Client: A loop methionine, flanked by alanine and proline, marks this site on a HIT family protein from Actinomycetes.

The target is: MTVPKGWFSSVDRNCVFCAIVSGAMPASVVHEDEDLIAFCDLMPINRGHVLVVPKRHATNLAELPEETGALMFPLAQRLAARIRDSALPADGINLILADGRAAGQTVFHVHLHVIPRMVNDGFALHGGAREATRSDLDQVAGLLRANP

The starting minibinder is: SEQAKKNLKKAKEEAESVKDNPSMHKALLYYAAYYEAKIKAAEGDKEGVKEAEKKMREIYKDMKENGLMPDFNFQ

Predicted starting complex, target first:
């Protein structure tokens, strides 16, 4: 059976995560199946920081098939449980997905971070949160509602 | 080390396919040398390991000196 390469499997030969999936570049793999690979981040926030990565190349959420995204979250849940059940220090877990450069994405292949956290570990998600009025929240909800 | 031999082949093939991207090209050649070192180590070839590791260092130095270090930082 011959199908177009982009039909069932998307690859970007300039992508380091695609090179990891193919075996051209090494990774410390913690999970691999037909759809997903998970491996240790080379620049971990804390020990046990892993990435859940679709094998098919998708630059961002808009390119990620929903069925693939549905597989990523349960794997992240299982990896979080394995971290908590291990000798790795973990007072909490962050799951973070950065979509776009403004959100901090630096490798343009979708990846879901699973990050072990400890009290006062020096990682900060943000500042600048501000209280919003009920009226503004309702207005925003109106803009986002699929069926007004 | 059959997996390392497969990975070496993939690294070389993919490096050839991205010659127009010097950072990715040299990063793939660096990892080709990494897989060569693993293969030589499994064979007990100490001189082969030293040669492969020298290749890795030379490629890394070339990338650093020429501003070709990948921006993904191996993430």
């Amino acid at each position: 059976m011959t199908v177009p390469k982009g039909w069932f499997s998307s690859v970007d030969r300039n992508c380091v995560f695609c090179a990891i999936v193919s075996g051209a570049m090494p990774a410390s793999v913690v999970h691999e199946d037909e759809d997903l690979i998970a491996f240790c981040d080379l620049m971990p926030i804390n020990r046990g920081h892993v990435l859940v990565v679709p094998k098919r190349h998708a630059t961002n959420l808009a390119e990620l098939p929903e069925e693939t995204g549905a597989l990523m979250f349960p794997l992240a849940q299982r990896l979080a449980a394995r971290i908590r059940d291990s000798a790795l220090p973990a007072d909490g877990i962050n799951l973070i997905l950065a979509d776009g450069r403004a959100a901090g994405q630096t490798v343009f292949h979708v990846h879901l971070h699973v990050i072990p956290r400890m009290v006062n570990d020096g990682f900060a998600l943000h500042g600048g949160a501000r209280e919003a009025t009920r009226s503004d929240l309702d207005q925003v909800a109106g803009l986002l509602r699929a069926n007004p | 080390s059959e997996q390392a031999k497969k990975n070496l082949k993939k690294a070389k093939e993919e490096a050839e396919s991205v010659k127009d991207n010097p950072s990715m090209h040299k990063a793939l050649l660096y990892y080709a040398a990494y897989y060569e070192a693993k293969i030589k180590a499994a064979e007990g070839d100490k001189e082969g390991v030293k040669e492969a590791e020298k290749k890795m260092r030379e490629i890394y130095k070339d990338m650093k000196e020429n501003g070709l270090m990948p921006d993904f930082n191996f993430q």

How do they meet?

Consultant: Two binder helices cover that methionine, target M25, and its neighbours, while the binder's tail reaches target L42 and M43. These structures are modelled, and every effect on binding is computed, not measured.

Client: What about the binder substitution Q75M? Its terminal glutamine only grazes target D41 and M43.

Consultant: Predicted affinity is essentially unchanged, so the start remains the incumbent. M75 hydrogen-bonds to target T106 through its backbone, which requires no particular side chain.

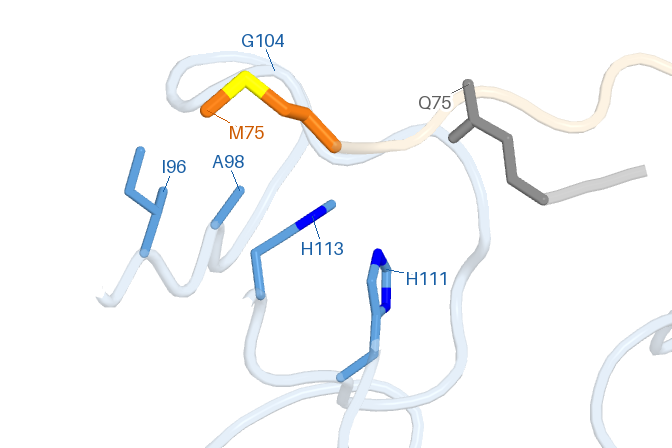
Q75M near target I96, H111 and H113, old binder overlaid on the new pose, with the old side chain gray, the new orange and target residues blue. Dashes in these pictures mark polar contacts in a single prediction; the discussion ignores those that don't recur across predictions.

Client: And K10I+F74Q? K10, in helix 1, rests against target A24, and tail residue F74 against target L42.

Consultant: This mutant ranks far worse. No reliable pose emerges, and the two substitutions' effects cannot be separated.

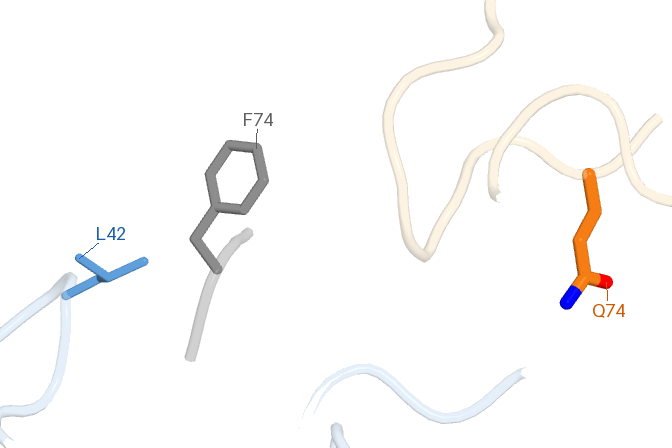
F74Q beside target L42, overlaid on the earlier pose.

Client: Y34, in helix 2, lies against target P26. What does Y34W do?

Consultant: Predicted affinity decreases sharply, and the binder's placement becomes uncertain. Aromatic rings often suit proline, but tryptophan may be too bulky here.

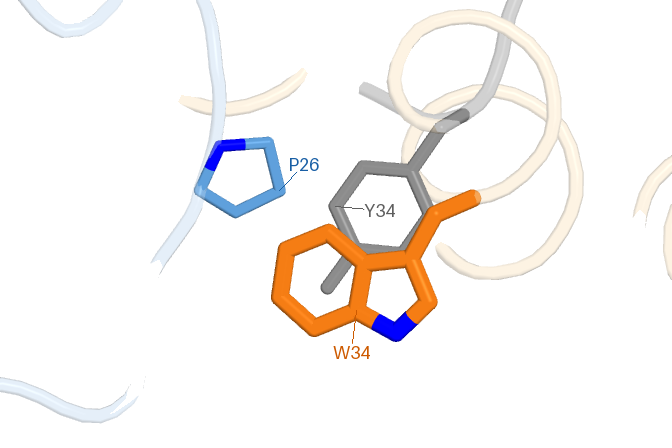
Y34W beside target P26.

Client: Y31I+Q75E changes the ring covering target M25 and P26, plus the glutamine near target D41 and M43.

Consultant: It is expected to be a much weaker binder, with no dependable pose. Losing the ring could matter, as could putting a negative charge near an aspartate.

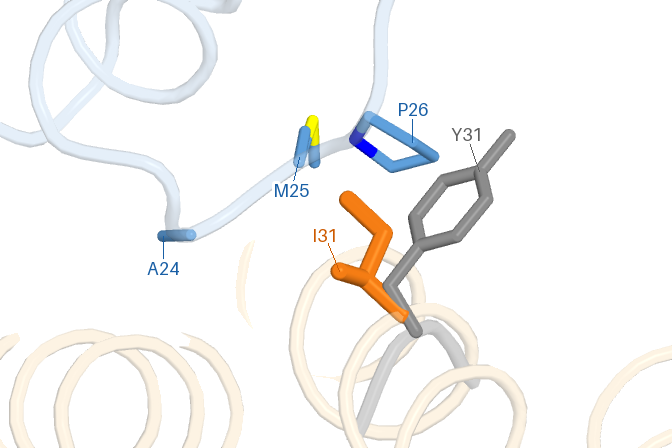
Y31I with target A24, M25 and P26, overlaid on the earlier pose.

Client: How about A27L+Q75I? A27, in helix 2, skims target M25, much as Q75 skims target D41 and M43.

Consultant: It ranks about level and is not kept. L27 meets target M25 and I75 meets target F123, but binder M24 loses target M25, so the changes may cancel.

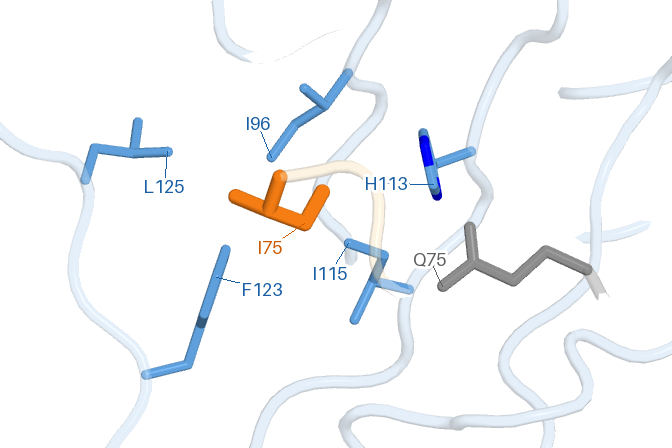
Q75I near target H113, I115 and F123, old binder overlaid on the new pose.

Client: Y34L+F72E replaces the ring on target P26 and a tail ring on target V16 and M25.

Consultant: Predicted affinity decreases greatly. The pose shifts, leaving L34 scarcely touching target P26 and E72 just brushing target T106. Lost hydrophobic packing at either position could be responsible.

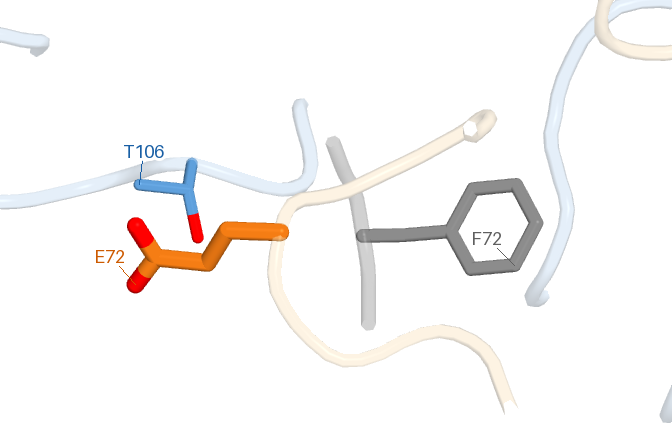
F72E near target T106, old binder overlaid on the new pose.

Client: What happens with N7F, where helix 1 meets target G23?

Consultant: The mutant ranks much worse and has no trustworthy pose. Perhaps a phenyl ring cannot fit so close to the target's backbone.

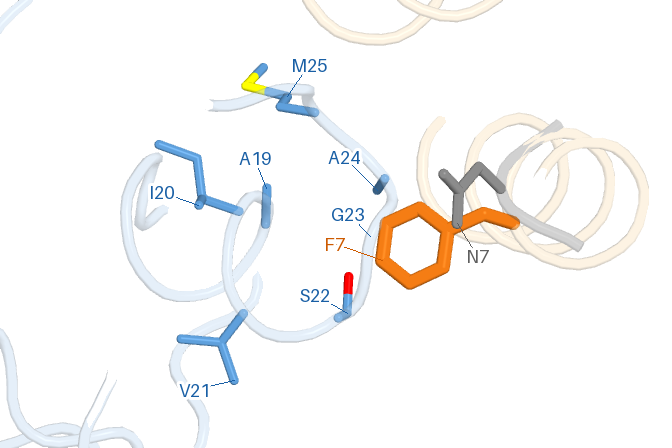
N7F near target S22, G23 and A24, overlaid on the earlier pose.

Client: L28, in helix 2, sits on target A24 and M25. How does L28W fare?

Consultant: A far weaker binder is expected. Its placement is unresolved, but tryptophan plausibly overfills the space leucine occupies.

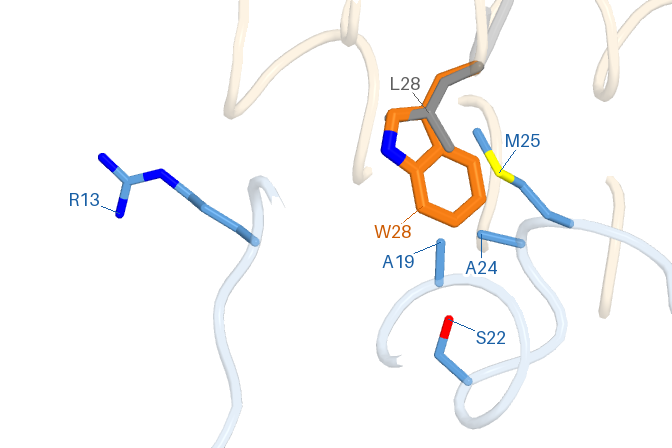
L28W near target A19, A24 and M25, overlaid on the earlier pose.

Client: And Y34M, back at the contact with target P26?

Consultant: Predicted affinity decreases steeply, with no settled pose. Since tryptophan also fares poorly, the proline seems to prefer tyrosine's size and flat shape over hydrophobicity alone.

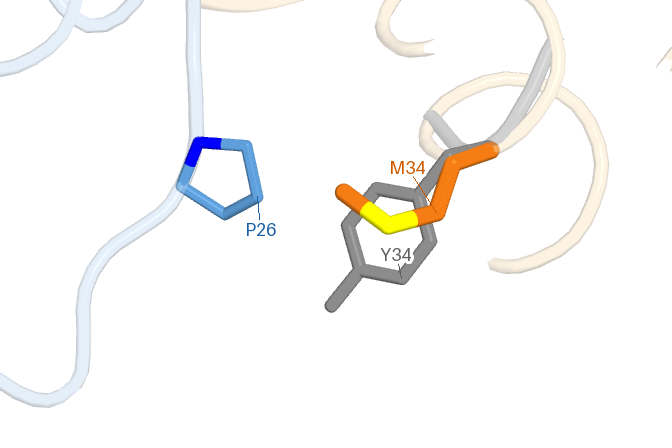
Y34M beside target P26, overlaid on the earlier pose.

Client: What about E14W+Q75I? E14, in helix 1, hydrogen-bonds to target S22 and touches target A24, while Q75 lies loosely by target D41 and M43.

Consultant: Predicted affinity increases, making this the incumbent. W14 spreads across target V11, R13, C18, A19, S22 and A24, and hydrogen-bonds to that arginine's backbone. I75 meets target I45, and binder K10 gains a hydrogen bond to the backbone of target S22. Tryptophan's broad face and ring NH probably suit this patch, though neither substitution appears alone.

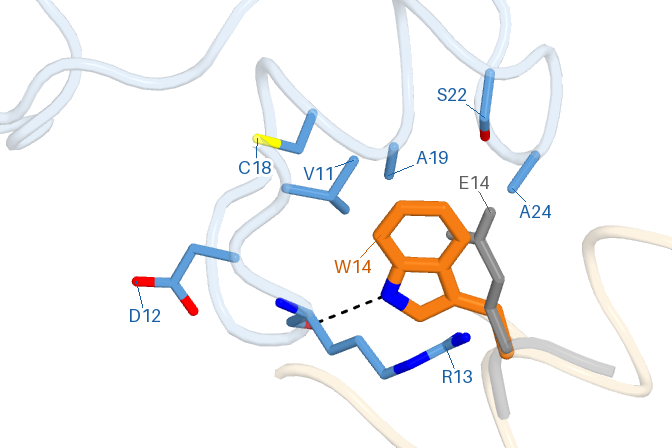
E14W among target V11, R13, C18, A19, S22 and A24.

Client: On that background, M24L+Y35M alters helix 2. M24 touches target N14, V16 and M25, while Y35 touches target P26 and hydrogen-bonds to the backbone of target G23.

Consultant: It ranks worse. L24 no longer reaches target M25, and M35 contacts target M25 and P26 but lacks the hydroxyl for that bond. Either loss may contribute.

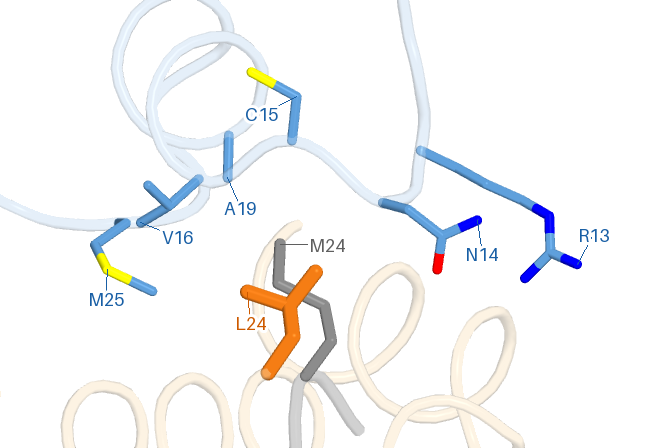
M24L near target N14, V16 and M25.

Client: And A27I+Y31F? A27 grazes target M25, and Y31 covers target M25 and P26.

Consultant: Predicted affinity holds about steady, so the incumbent stays. I27 remains peripheral and F31 keeps both contacts, suggesting the ring matters more than its hydroxyl.

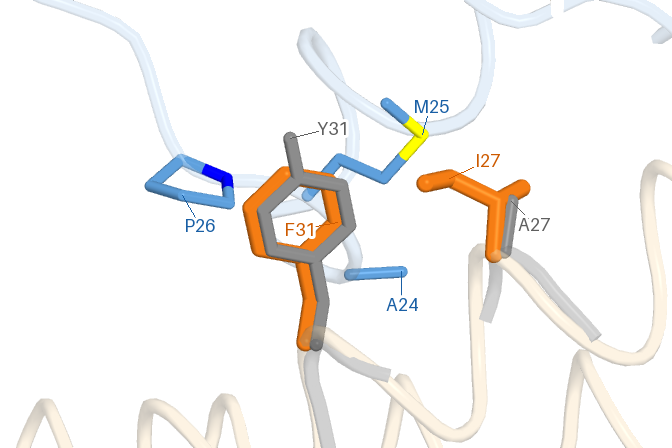
Y31F and A27I with target A24, M25 and P26.

Client: What does F74Q do alone? In the incumbent, F74 nestles among target F17, D41, L51, V107, H111 and H113, its backbone hydrogen-bonding to both histidines.

Consultant: This mutant is expected to be a stronger binder and becomes the incumbent. Q74 only brushes target M43, G104 and T106, but binder N73 gains contact with target V107 and a hydrogen bond to target H111. The tail may settle more favorably, though the contacts do not fully explain it. The earlier K10I+F74Q result may therefore reflect K10I or the different background.

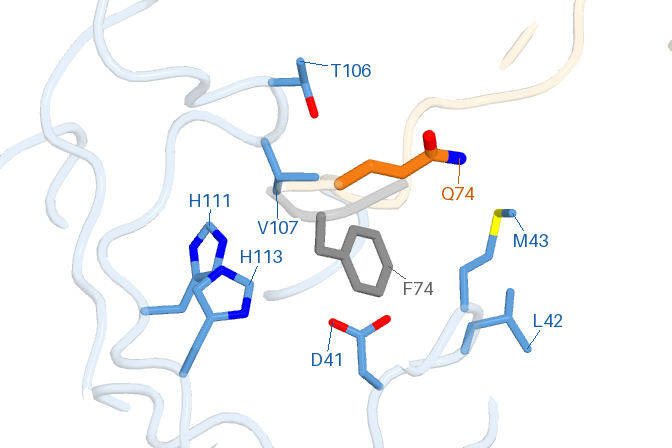
F74Q near target M43, T106, V107, H111 and H113.

Client: How about L28F, at the leucine on target A24 and M25?

Consultant: It ranks far worse. F28 adds target A19, but binder K10 and W14 lose their hydrogen bonds to the target's backbone, and binder A11 loses target A24. As with tryptophan, extra bulk probably pries the interface apart.

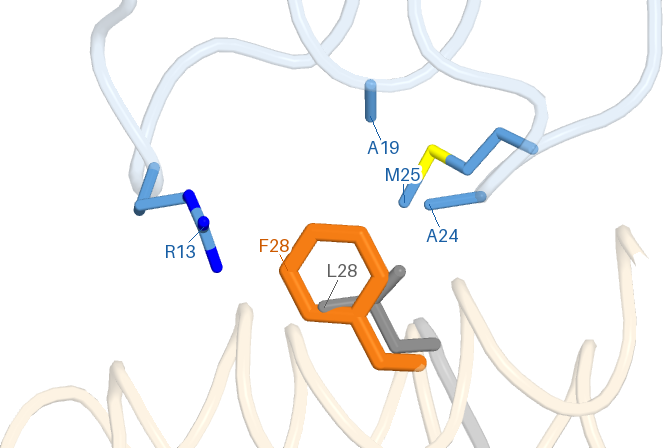
L28F with target R13, A19, A24 and M25.

Client: D71, in the tail, leans on target T106. What follows from D71P?

Consultant: The ranking hardly moves, and the incumbent stands. P71 grazes target L42. Binder N73 loses its hydrogen bond to target H111 while I75's backbone gains one to target T106, perhaps an even trade.

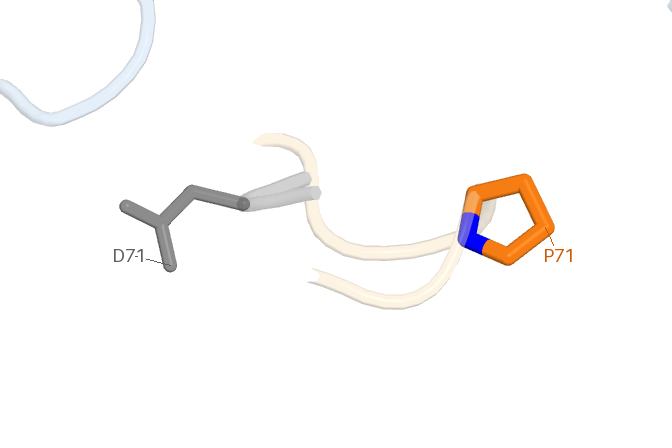
D71P, with the old binder overlaid on the new pose.

Client: And M24F+K46Y? M24 now touches target N14, C15, V16 and M25, while K46, in helix 3, has no consistent target contact.

Consultant: Predicted affinity decreases. F24 keeps the same partners and Y46 finds none. Binder Q74 gains contacts, but K10, D71 and N73 lose some. The rigid ring at 24 may disturb the fit, although K46Y could contribute.

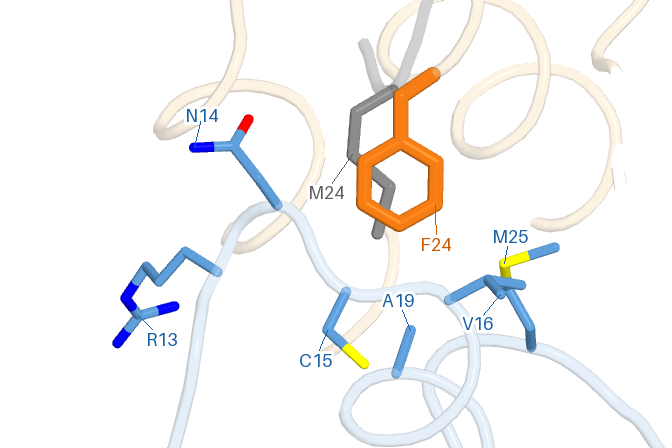
M24F with target N14, C15, V16 and M25.

Client: What about D71Y+N73Y? D71 touches target T106, and N73 hydrogen-bonds to target T106, H111 and H113.

Consultant: A similarly strong binder is expected, so neither substitution is kept. Y71 lies against target V16 and Y73 against target M43, so hydrophobic packing may offset the lost hydrogen bonds.

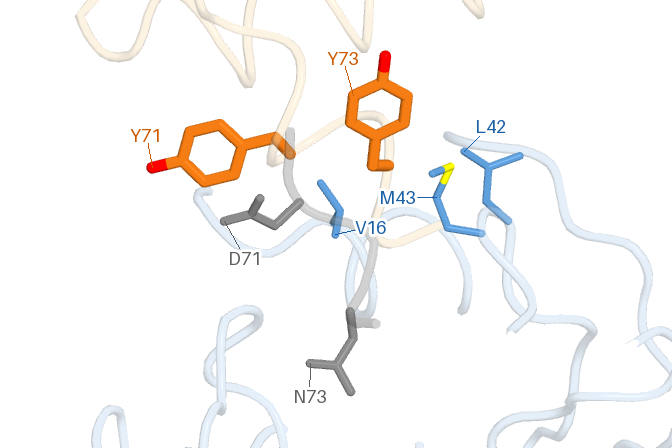
D71Y and N73Y near target V16, L42 and M43, old binder overlaid on the new pose.

Client: Which design is best overall?

Consultant: E14W+F74Q+Q75I, which ranks far better than the start. Its sequence is: SEQAKKNLKKAKEWAESVKDNPSMHKALLYYAAYYEAKIKAAEGDKEGVKEAEKKMREIYKDMKENGLMPDFNQI

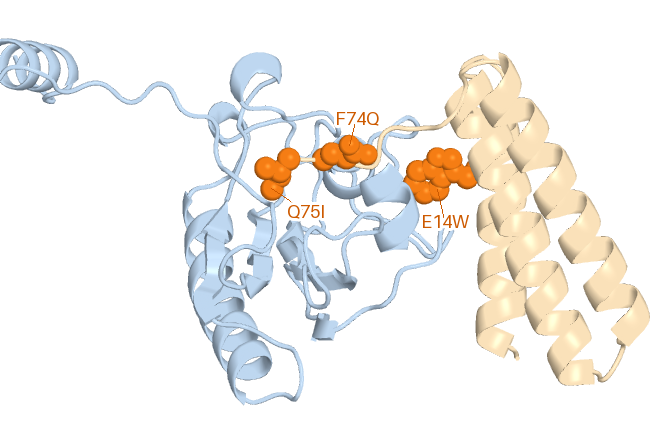
The final complex, target pale blue and binder pale orange, with side chains that differ from the start as orange spheres.

Client: So what does this target want from a binder?

Consultant: The predictions favor a close fit around the target's stretch from R13 to P26. On binder helix 1, that means a broad, hydrogen-bonding aromatic at 14, with compact N7 and K10 retained. On helix 2, they favor flexible methionine at 24, leucine at 28, an aromatic ring at 31 and tyrosines at 34 and 35, although the evidence for 10, 14, 24, 31 and 35 comes from paired substitutions.

The tail appears more tolerant at 71, 73 and 75. The best-ranked version keeps F72 on hydrophobic target residues and places polar Q74 beside I75. The predictions argue against bulky rings at 7 or 28 and against replacing Y34, and a new contact seems worth little if it dislodges its neighbours.